# An antibody Fv against a Tat pathway signal protein

The target is a Tat pathway signal protein from Alphaproteobacteria.

Target sequence: MSVAAVVALLLPQAVRAQDAPSLTLELNKLEPVAAANGAGPGCRAYLVANDPEGGPKLDALRLDLVLFGTDGVIARRIALDVGPVSPGRTQVRPFELRDVACDSLGQILVNDALICKAGGADQTDCLDRVKTTSRVSTKLVR

Starting Fv, with heavy (H:) and light (L:) chains each numbered sequentially: VH: EVQLVESGAEVKKPGSSVKVSCKASGGSFRNSIFTWVRQAPGQGLEWVGGFDVLFDIANYAQKFQGRVTITADESTSTAYMELTSLTSEDTAVYYCARSSVHDIFPLDPWGQGTLVTVSS VL: DIQLTQSPSSLSASVGDRVTITCQASQDISFYLNWYQQKPGKAPNLLIYDASNLHTGVPSRFRGSGSGTDFTFTISSLQPEDIATYYCQQTQSKPWTFGQGTRLEIK

Co-folded model of the target and the binder:
């Protein structure tokens, strides 16, 4: 094996190591909530936030979420407080969707970061570091 | 049910300052965003700024940056807006309004408004 | 800043009439538009949020529609208590801006 082949293997790994860790958001569970107090039936969503090691503490994160129905017509805008999240931690953030049946939710769009503070300072690129997944049929997208 | 009661009308001289209070009752004060909107006589509505109580964060319209300070006191359930270096262009009714941290975009309820008159 | 232009600036209508007010945004604001009613001498009240959602307790004669740059507010059958000025408001980006208002009177 030539010395050039060893150098090529090292270069690809060095390039991959330069990126800061990404915050991962997973739509983990949707749980029906029965109608109560004059409200129609609702849906409780469980969002799992994981901030891998290597970054500063996420002091505050508020996401602008847009909800779409399975028919693509129902639209609603909500805010979700995700933070604070420490590096190397996983946290569950439940949130409730009033008058929205769980099986009517087709997609949740992470549209913007309304508040993003890390290491005591405002950040402008928080969505660039957010990765989304879903364990349910409802999509979680960026 | 949340109710907002603002402080009384004020008459101010140019160059002075005014501090308007907005006392909230009902709901969770901590889980609130307070928004200040003004309306000059015969004119429309203008967003001044807001304060997120949960995160202790203020935002201001650029036009007011450097002259306005919006704060809240959780112990008295009262939001404040202070505007300095007043001119006659600042004569307006100043409204406070609330939103929940879970639904931050629609403004409901509103206070009754505070007339601030700036005259020489 | 996003400019909102309401039409008309004022109108008179009779009880029972259908009233239509439009709001045009200077750029795309998706569905991020609210409608408020301000009765004479009173604070504004929220009627409609996110273009088409009726706020709790608001009569069903009030409706909103639209997306992008063109939005419509409708009163299906005007009532005497609907004398007010109506404002649209965008929440796409700060500063939140309002339309100039539409003053509604009863003939």
């Amino acid at each position: 094996m030539s010395v050039a082949a060893v150098v090529a293997l090292l270069l690809p790994q060095a390039v991959r190591a330069q990126d800061a860790p990404s915050l991962t958001l997973e739509l983990n569970k949707l749980e029906p909530v029965a109608a109560a107090n004059g409200a129609g039936p609702g849906c409780r969503a469980y969002l799992v936030a994981n901030d891998p090691e290597g970054g500063p503490k996420l002091d505050a994160l508020r996401l602008d979420l847009v909800l779409f129905g399975t028919d693509g017509v129902i639209a609603r805008r909500i805010a979700l407080d995700v933070g604070p999240v420490s590096p190397g931690r996983t946290q569950v953030r439940p949130f409730e969707l009033r008058d929205v049946a769980c099986d009517s939710l087709g997609q949740i769009l992470v549209n913007d970061a309304l508040i993003c503070k890390a290491g005591g300072a405002d950040q402008t690129d928080c969505l660039d570091r957010v990765k989304t997944t879903s364990r349910v049929s409802t999509k979680l997208v960026r | 049910e949340v109710q907002l009661v603002e402080s009384g009308a004020e008459v101010k001289k140019p160059g002075s300052s005014v501090k308007v209070s907005c006392k909230a009752s009902g709901g969770s004060f901590r889980n609130s965003i307070f928004t200040w909107v003004r309306q000059a006589p015969g004119q429309g509505l203008e967003w001044v700024g807001g304060f997120d109580v949960l995160f202790d964060i203020a935002n201001y319209a650029q036009k007011f940056q450097g002259r306005v300070t919006i704060t809240a006191d959780e112990s008295t359930s009262t939001a404040y807006m202070e505007l300095t270096s007043l001119t006659s262009e600042d004569t307006a009714v100043y409204y406070c309004a609330r939103s929940s941290v879970h639904d931050i975009f629609p403004l409901d309820p509103w206070g009754q408004g505070t007339l601030v008159t700036v005259s020489s | 800043d996003i400019q909102l232009t309401q039409s008309p600036s004022s109108l008179s209508a009779s009880v029972g009439d259908r009233v239509t007010i439009t709001c045009q945004a200077s750029q795309d604001i998706s569905f991020y538009l609210n409608w408020y009613q301000q009765k004479p001498g009173k604070a504004p009240n929220l009627l409609i949020y996110d273009a088409s959602n009726l706020h709790t307790g608001v009569p069903s004669r009030f409706r909103g529609s639209g997306s992008g740059t063109d939005f419509t507010f409708t009163i299906s059958s005007l009532q005497p208590e609907d004398i007010a000025t109506y404002y649209c408001q965008q929440t796409q980006s700060k500063p939140w801006t309002f339309g100039q208002g539409t003053r509604l009177e009863i003939k």

Every structure and every change in binding here comes from computation, and none was measured.

## 1. H:D52G/H:L54I

We begin with H:D52G/H:L54I in CDR-H2, and the variant ranks worse than its parent, the starting design. Glycine removes a negative charge, while isoleucine moves the side chain's branch closer to the backbone. Neither antibody can be placed reliably on the target, so we have no contacts to explain the difference.

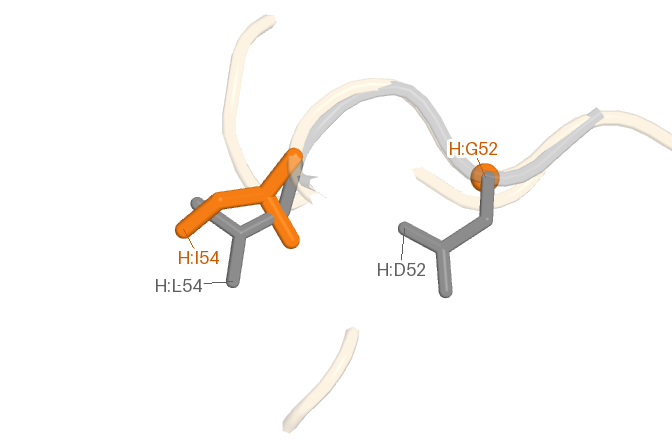
H:D52G/H:L54I with the parent overlaid on the variant's pose, old side chains gray and new ones orange; target residues, blue in these close-ups, are too distant to appear. These views use one predicted model apiece and draw its polar contacts as dashes; the text goes by what most predictions agree on, which may be fewer bonds.

## 2. L:F31R/L:Y32A

In CDR-L1, L:F31R/L:Y32A is computed to be unfavorable. Neighboring aromatic rings give way to a long cation and a methyl group. Losing that flat, greasy surface may matter, but the binding mode remains uncertain.

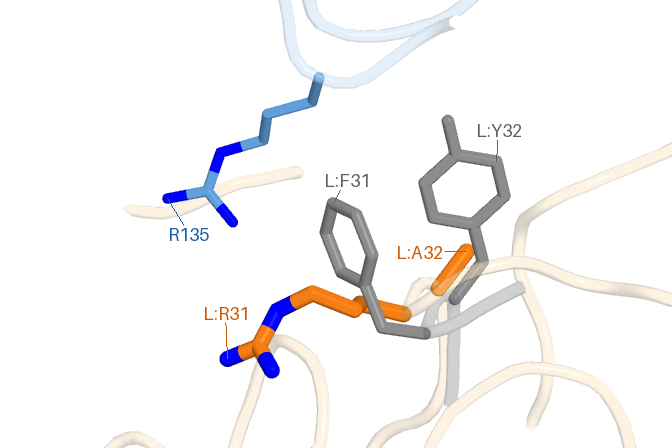
L:F31R/L:Y32A with the parent overlaid on the variant's pose, alongside target Arg135.

## 3. H:L54H/L:Q92W

Pairing substitutions in CDR-H2 and CDR-L3, H:L54H/L:Q92W gives a poorer predicted binder. Histidine brings polarity and tryptophan a broad ring, yet the model finds no dependable docking arrangement in which to judge either.

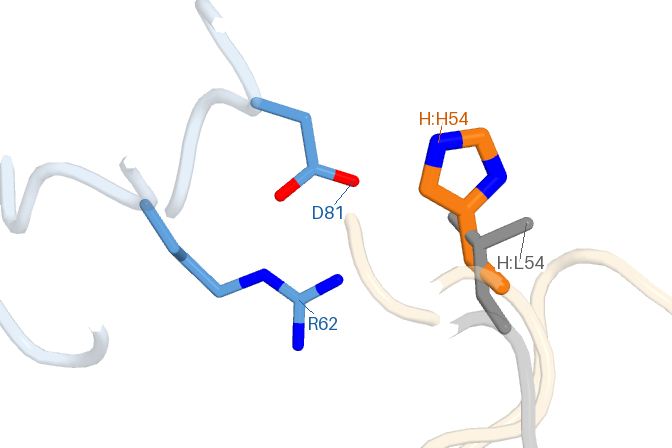
H:L54H with target Arg62 and Asp81.

## 4. H:V101H/H:I104Y

Moving to CDR-H3, H:V101H/H:I104Y is less likely to bind, by the model. Compact aliphatic side chains become rings that can hydrogen-bond. With the complex still ill defined, we cannot tell whether size or polarity is responsible.

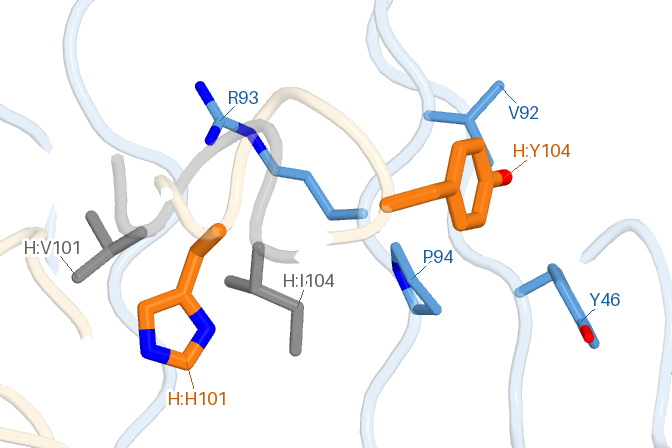
H:V101H/H:I104Y with the parent overlaid on the variant's pose, alongside target Tyr46, Val92, Arg93 and Pro94.

## 5. H:F105L/L:F31I

H:F105L/L:F31I, in CDR-H3 and CDR-L1, is expected to reduce affinity. Both positions stay hydrophobic but lose their aromatic rings. Again there is no trustworthy placement to tell us why.

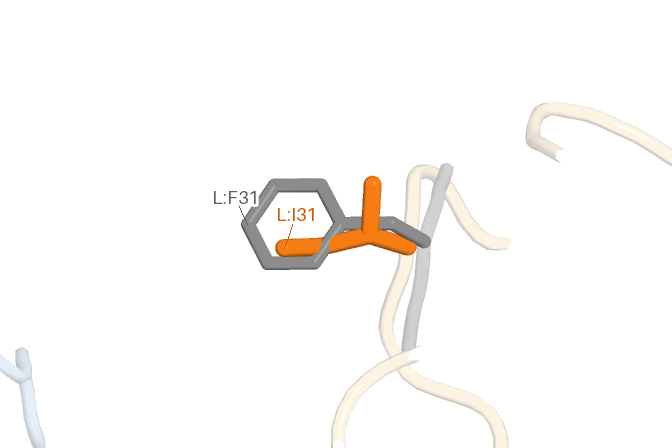
H:F105L/L:F31I at its L:F31I site, with the parent overlaid on the variant's pose and no target residue near enough to draw.

## 6. H:L54V/L:D50T

The variant H:L54V/L:D50T ranks worse. It shortens a hydrophobic side chain in CDR-H2 and removes an acid from CDR-L2. Its position on the target is unresolved too, and the starting design remains the parent.

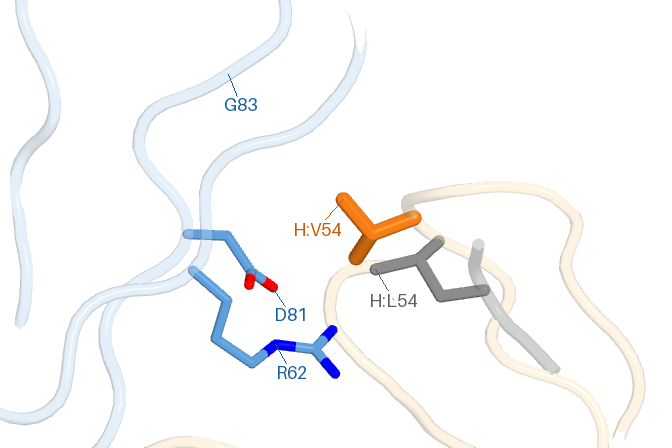
H:L54V with target Arg62, Asp81 and Gly83.

## 7. L:Y32F

L:Y32F, in CDR-L1, is expected to enhance affinity. Only a hydroxyl group is removed, yet the model now settles on a defined complex, with L:Phe32 resting against target Val66 and Arg77.

Valine offers a purely nonpolar surface, and arginine has an aliphatic stem and a flat head that a ring can lie against. Such a site plausibly suits a ring without a polar tip. This variant becomes the parent.

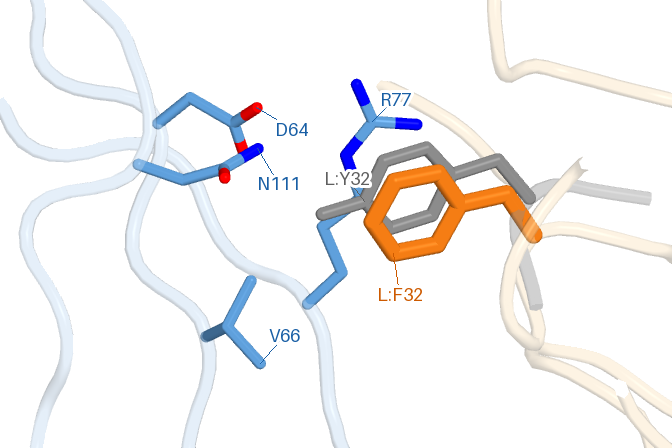
L:Y32F with target Asp64, Val66, Arg77 and Asn111.

## 8. H:L54K/H:H102M

With H:L54K/H:H102M, in CDR-H2 and CDR-H3, we get a far better predicted binder. H:Leu54 only grazes target Arg62 and Asp81, whereas H:Lys54 forms a salt bridge with Asp81.

Likewise, H:His102 merely brushes target Ile78 and Ala79. H:Met102 nestles against Ile78 and Phe95, and its backbone hydrogen-bonds to the backbone of Ala79. Nearby, H:Ile104 gains contact with Arg62.

A flexible, nonpolar side chain may fit this hydrophobic patch well enough to let the backbones meet. The substitutions arrive together, so we cannot divide the credit, and both carry forward into the new parent.

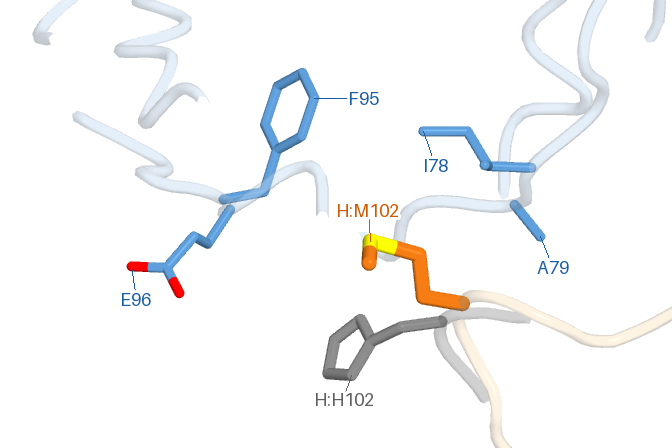
H:H102M with target Ile78, Ala79, Phe95 and Glu96.

## 9. L:T91F

In CDR-L3, L:T91F is computed to be strongly unfavorable. L:Thr91 hydrogen-bonds to target Arg77 through both backbone and side chain. Phenylalanine keeps the backbone bond and lies against the arginine, but has no hydroxyl to offer.

H:Ile57 picks up target Ile115, while H:Ile104 loses Arg62, H:Phe105 loses Leu114, and L:Asp50 loses its packing against Arg77. The bulky ring probably unsettles a close fit around that arginine.

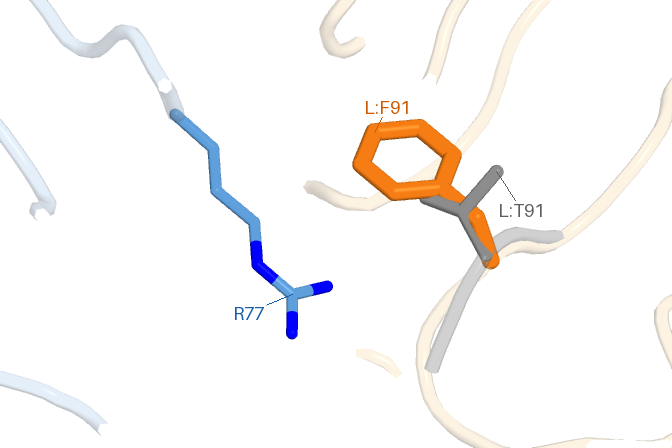
L:T91F with target Arg77.

## 10. L:F32Y

L:F32Y restores the original tyrosine and ranks far worse. The ring still meets target Arg77 and gains a hydrogen bond to Asn111, but it leaves Val66. Elsewhere, L:Phe31 reaches Arg77 and L:Thr56 bonds to Asp99, while H:Phe105 loses Leu114.

Notice that added hydrogen bonds need not improve a prediction. Accommodating the hydroxyl seems to cost more in nonpolar packing than it returns, consistent with variant 7.

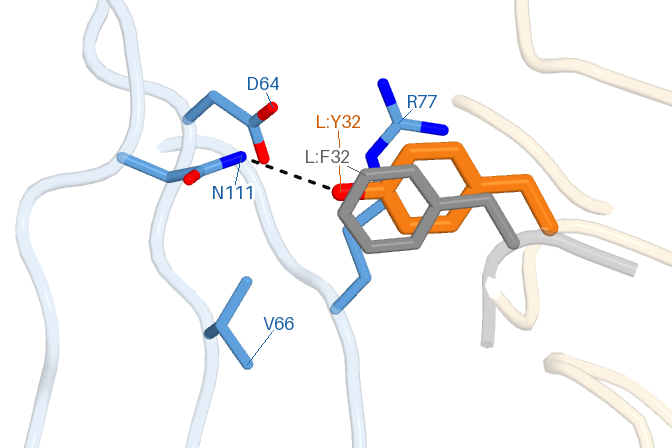
L:F32Y with target Asp64, Val66, Arg77 and Asn111.

## 11. H:I104M/L:P95H

By the model, H:I104M/L:P95H is much less likely to bind. In CDR-H3, H:Ile104 touches target Arg62 and Ala79. Methionine keeps Ala79 but trades Arg62 for Arg77, Ile78 and Leu114, and H:Asp103 gains a salt bridge to Arg98.

Meanwhile, L:Phe31 comes away from Val66, Ala75 and Arg76, which may outweigh those gains. Neither L:Pro95 nor L:His95 engages the target consistently, but replacing proline could reshape CDR-L3, so either substitution could be responsible.

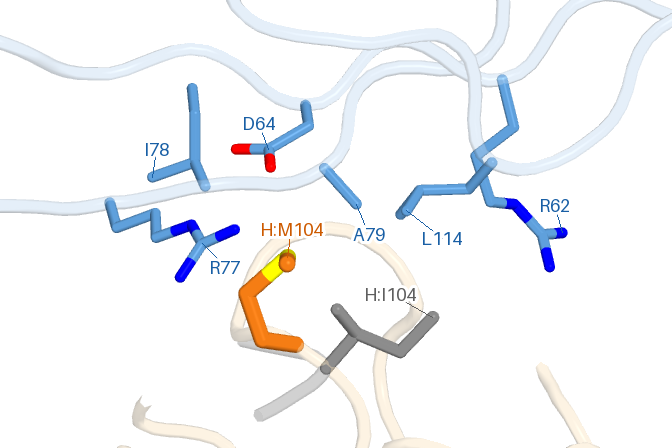
H:I104M with target Arg62, Asp64, Arg77, Ile78, Ala79 and Leu114.

## 12. H:M102Y

H:M102Y is expected to reduce affinity sharply. Methionine's packing with target Ile78 and Phe95 disappears, along with the backbone bond to Ala79, and tyrosine only skims Ile78 and Ala79. H:Ile104 also loses Arg62, although H:Ile57 reaches Ile115 and Lys117.

Tyrosine thus behaves much like the original histidine. We can infer that a rigid, polar ring fits this patch less well than a pliable nonpolar chain.

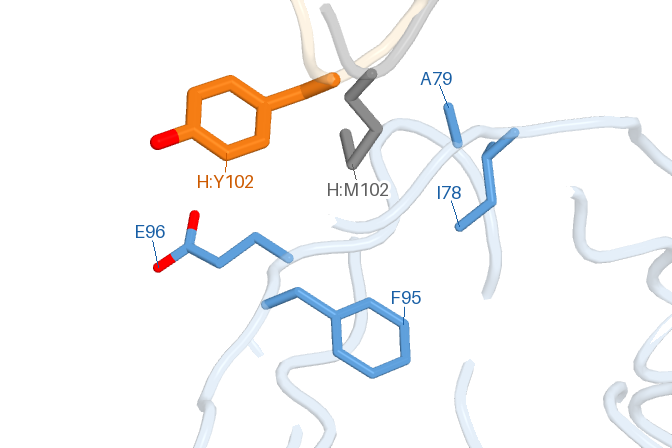
H:M102Y with target Ile78, Ala79, Phe95 and Glu96.

## 13. H:D52N

Back in CDR-H2, H:D52N gives a much poorer predicted binder. H:Asp52 forms a salt bridge with target Arg62, and with asparagine there the model can no longer place the antibody reliably. Because the side chains are nearly the same size and shape, the negative charge is probably what matters.

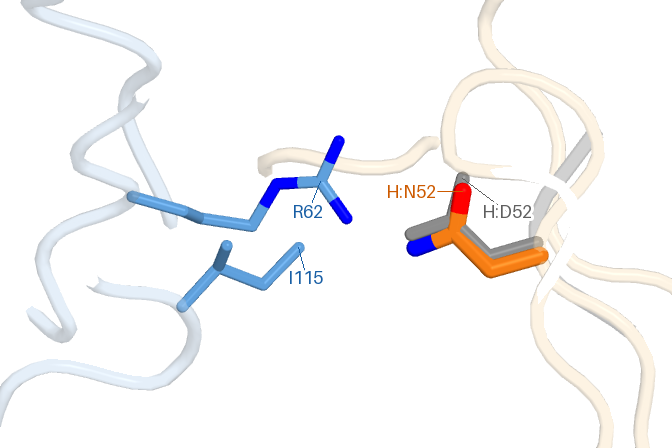
H:D52N with the variant overlaid on the parent's pose, alongside target Arg62 and Ile115.

## 14. H:I33L/H:D103S

H:I33L/H:D103S, in CDR-H1 and CDR-H3, is computed to be unfavorable. H:Ile33 has only a glancing contact with target Arg62, and leucine makes no lasting one. Serine at H:103 gives up the aspartate's salt bridge to Arg76 and finds no replacement.

L:Tyr49 also loses Arg76, while H:Ile57 gains Ile115. The weaker hold on Arg76 is a plausible cause, though this pair does not isolate it.

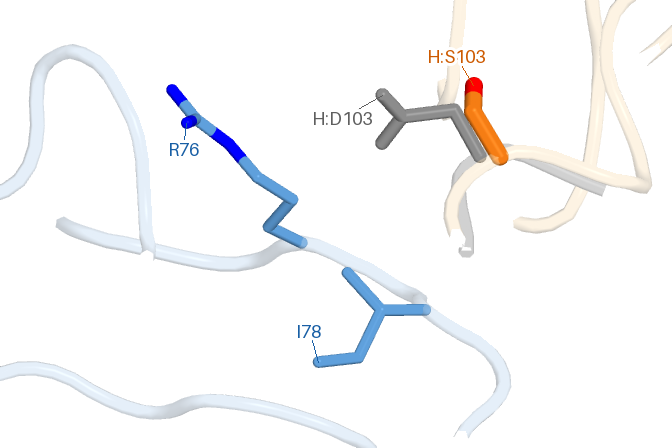
H:D103S with target Arg76 and Ile78.

## 15. H:K54D/H:M102N

The variant H:K54D/H:M102N ranks far worse. Reversing the charge at H:54 swaps a salt bridge with target Asp81 for one with Arg62. H:Asn102 only brushes Arg76, Arg77 and Ile78, without methionine's hydrophobic packing or the backbone bond to Ala79.

The antibody shifts on the target. H:Asp52 and H:Ile57 meet Ile115, and H:Ile57 also meets Lys117, while H:Ile104 leaves Arg62 and L:Phe31 leaves Val66 and Ala75. The new salt bridge apparently cannot compensate, though we cannot separate the substitutions' effects.

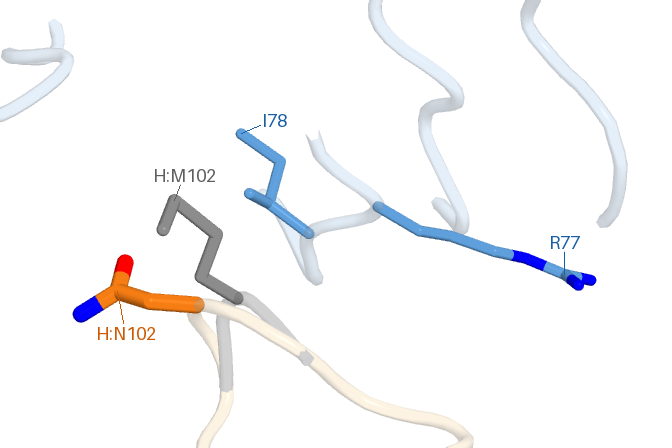
H:M102N with the parent overlaid on the variant's pose, alongside target Arg77 and Ile78.

## 16. H:D52V/H:F55E

H:D52V/H:F55E, both in CDR-H2, is far less likely to bind in the model. Valine removes the acid that pairs with target Arg62. Glutamate replaces a ring that spans Ala60, Arg62, Asp81 and Ile115, and could put like charges together at Asp81.

The complex becomes ill defined. Removing the charge at H:52 was enough for that in variant 13, so the glutamate's own effect is unknown.

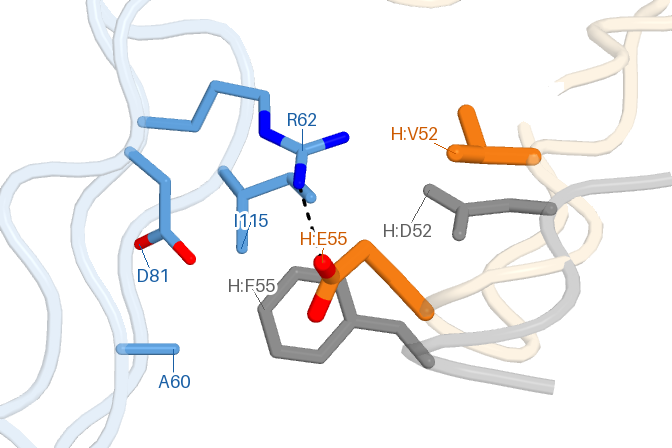
H:D52V/H:F55E with target Ala60, Arg62, Asp81 and Ile115.

## What this target wants from a binder

The best design overall is variant 8, carrying H:L54K/H:H102M/L:Y32F, and it ranks far better than the start.

Its sequence: VH: EVQLVESGAEVKKPGSSVKVSCKASGGSFRNSIFTWVRQAPGQGLEWVGGFDVKFDIANYAQKFQGRVTITADESTSTAYMELTSLTSEDTAVYYCARSSVMDIFPLDPWGQGTLVTVSS VL: DIQLTQSPSSLSASVGDRVTITCQASQDISFFLNWYQQKPGKAPNLLIYDASNLHTGVPSRFRGSGSGTDFTFTISSLQPEDIATYYCQQTQSKPWTFGQGTRLEIK

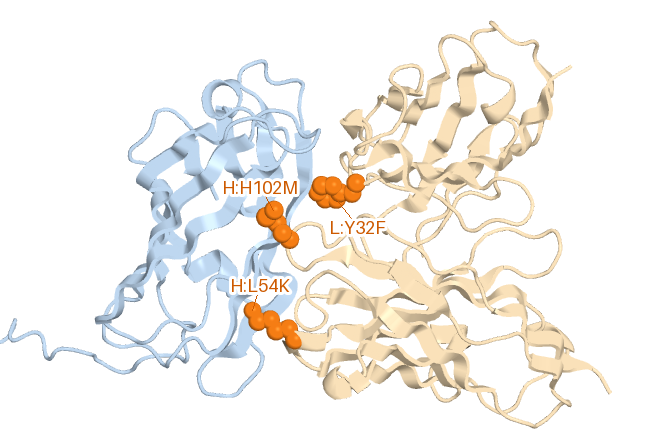
The final complex, with the target pale blue, the binder pale orange and side chains that differ from the start as orange spheres.

The predictions favor a binder that covers the target's strands and complements their charges. That means acids at H:52 for Arg62 and H:103 for Arg76, and lysine at H:54 for Asp81. Only the acid at H:52 is tested alone.

They also favor closely fitted nonpolar side chains: flexible methionine at H:102 against Ile78 and Phe95, with its backbone bonded to Ala79, and phenylalanine at L:32 against Val66 and Arg77. H:Phe55, H:Val101 and H:Ile104 gather around Arg62, H:Phe105 covers Arg77 and Leu114, and L:Phe31 spans Val66, Phe68, Ala75 and Arg76.

Arg77 appears to prefer small polar partners alongside those rings, with L:Thr91 bonding to it and L:Asp50 to its backbone. L:Tyr49 against Arg76, and hydrogen bonds from L:Asn53 to the Ala75 backbone and L:Thr56 to Arg98, complete the modelled interface.

The predictions argue against neutralizing H:52, adding a hydroxyl to the ring at L:32, putting a bulky ring at L:91, or placing polar or rigid side chains at H:102. They also caution against gaining a new contact at the expense of the fit around it.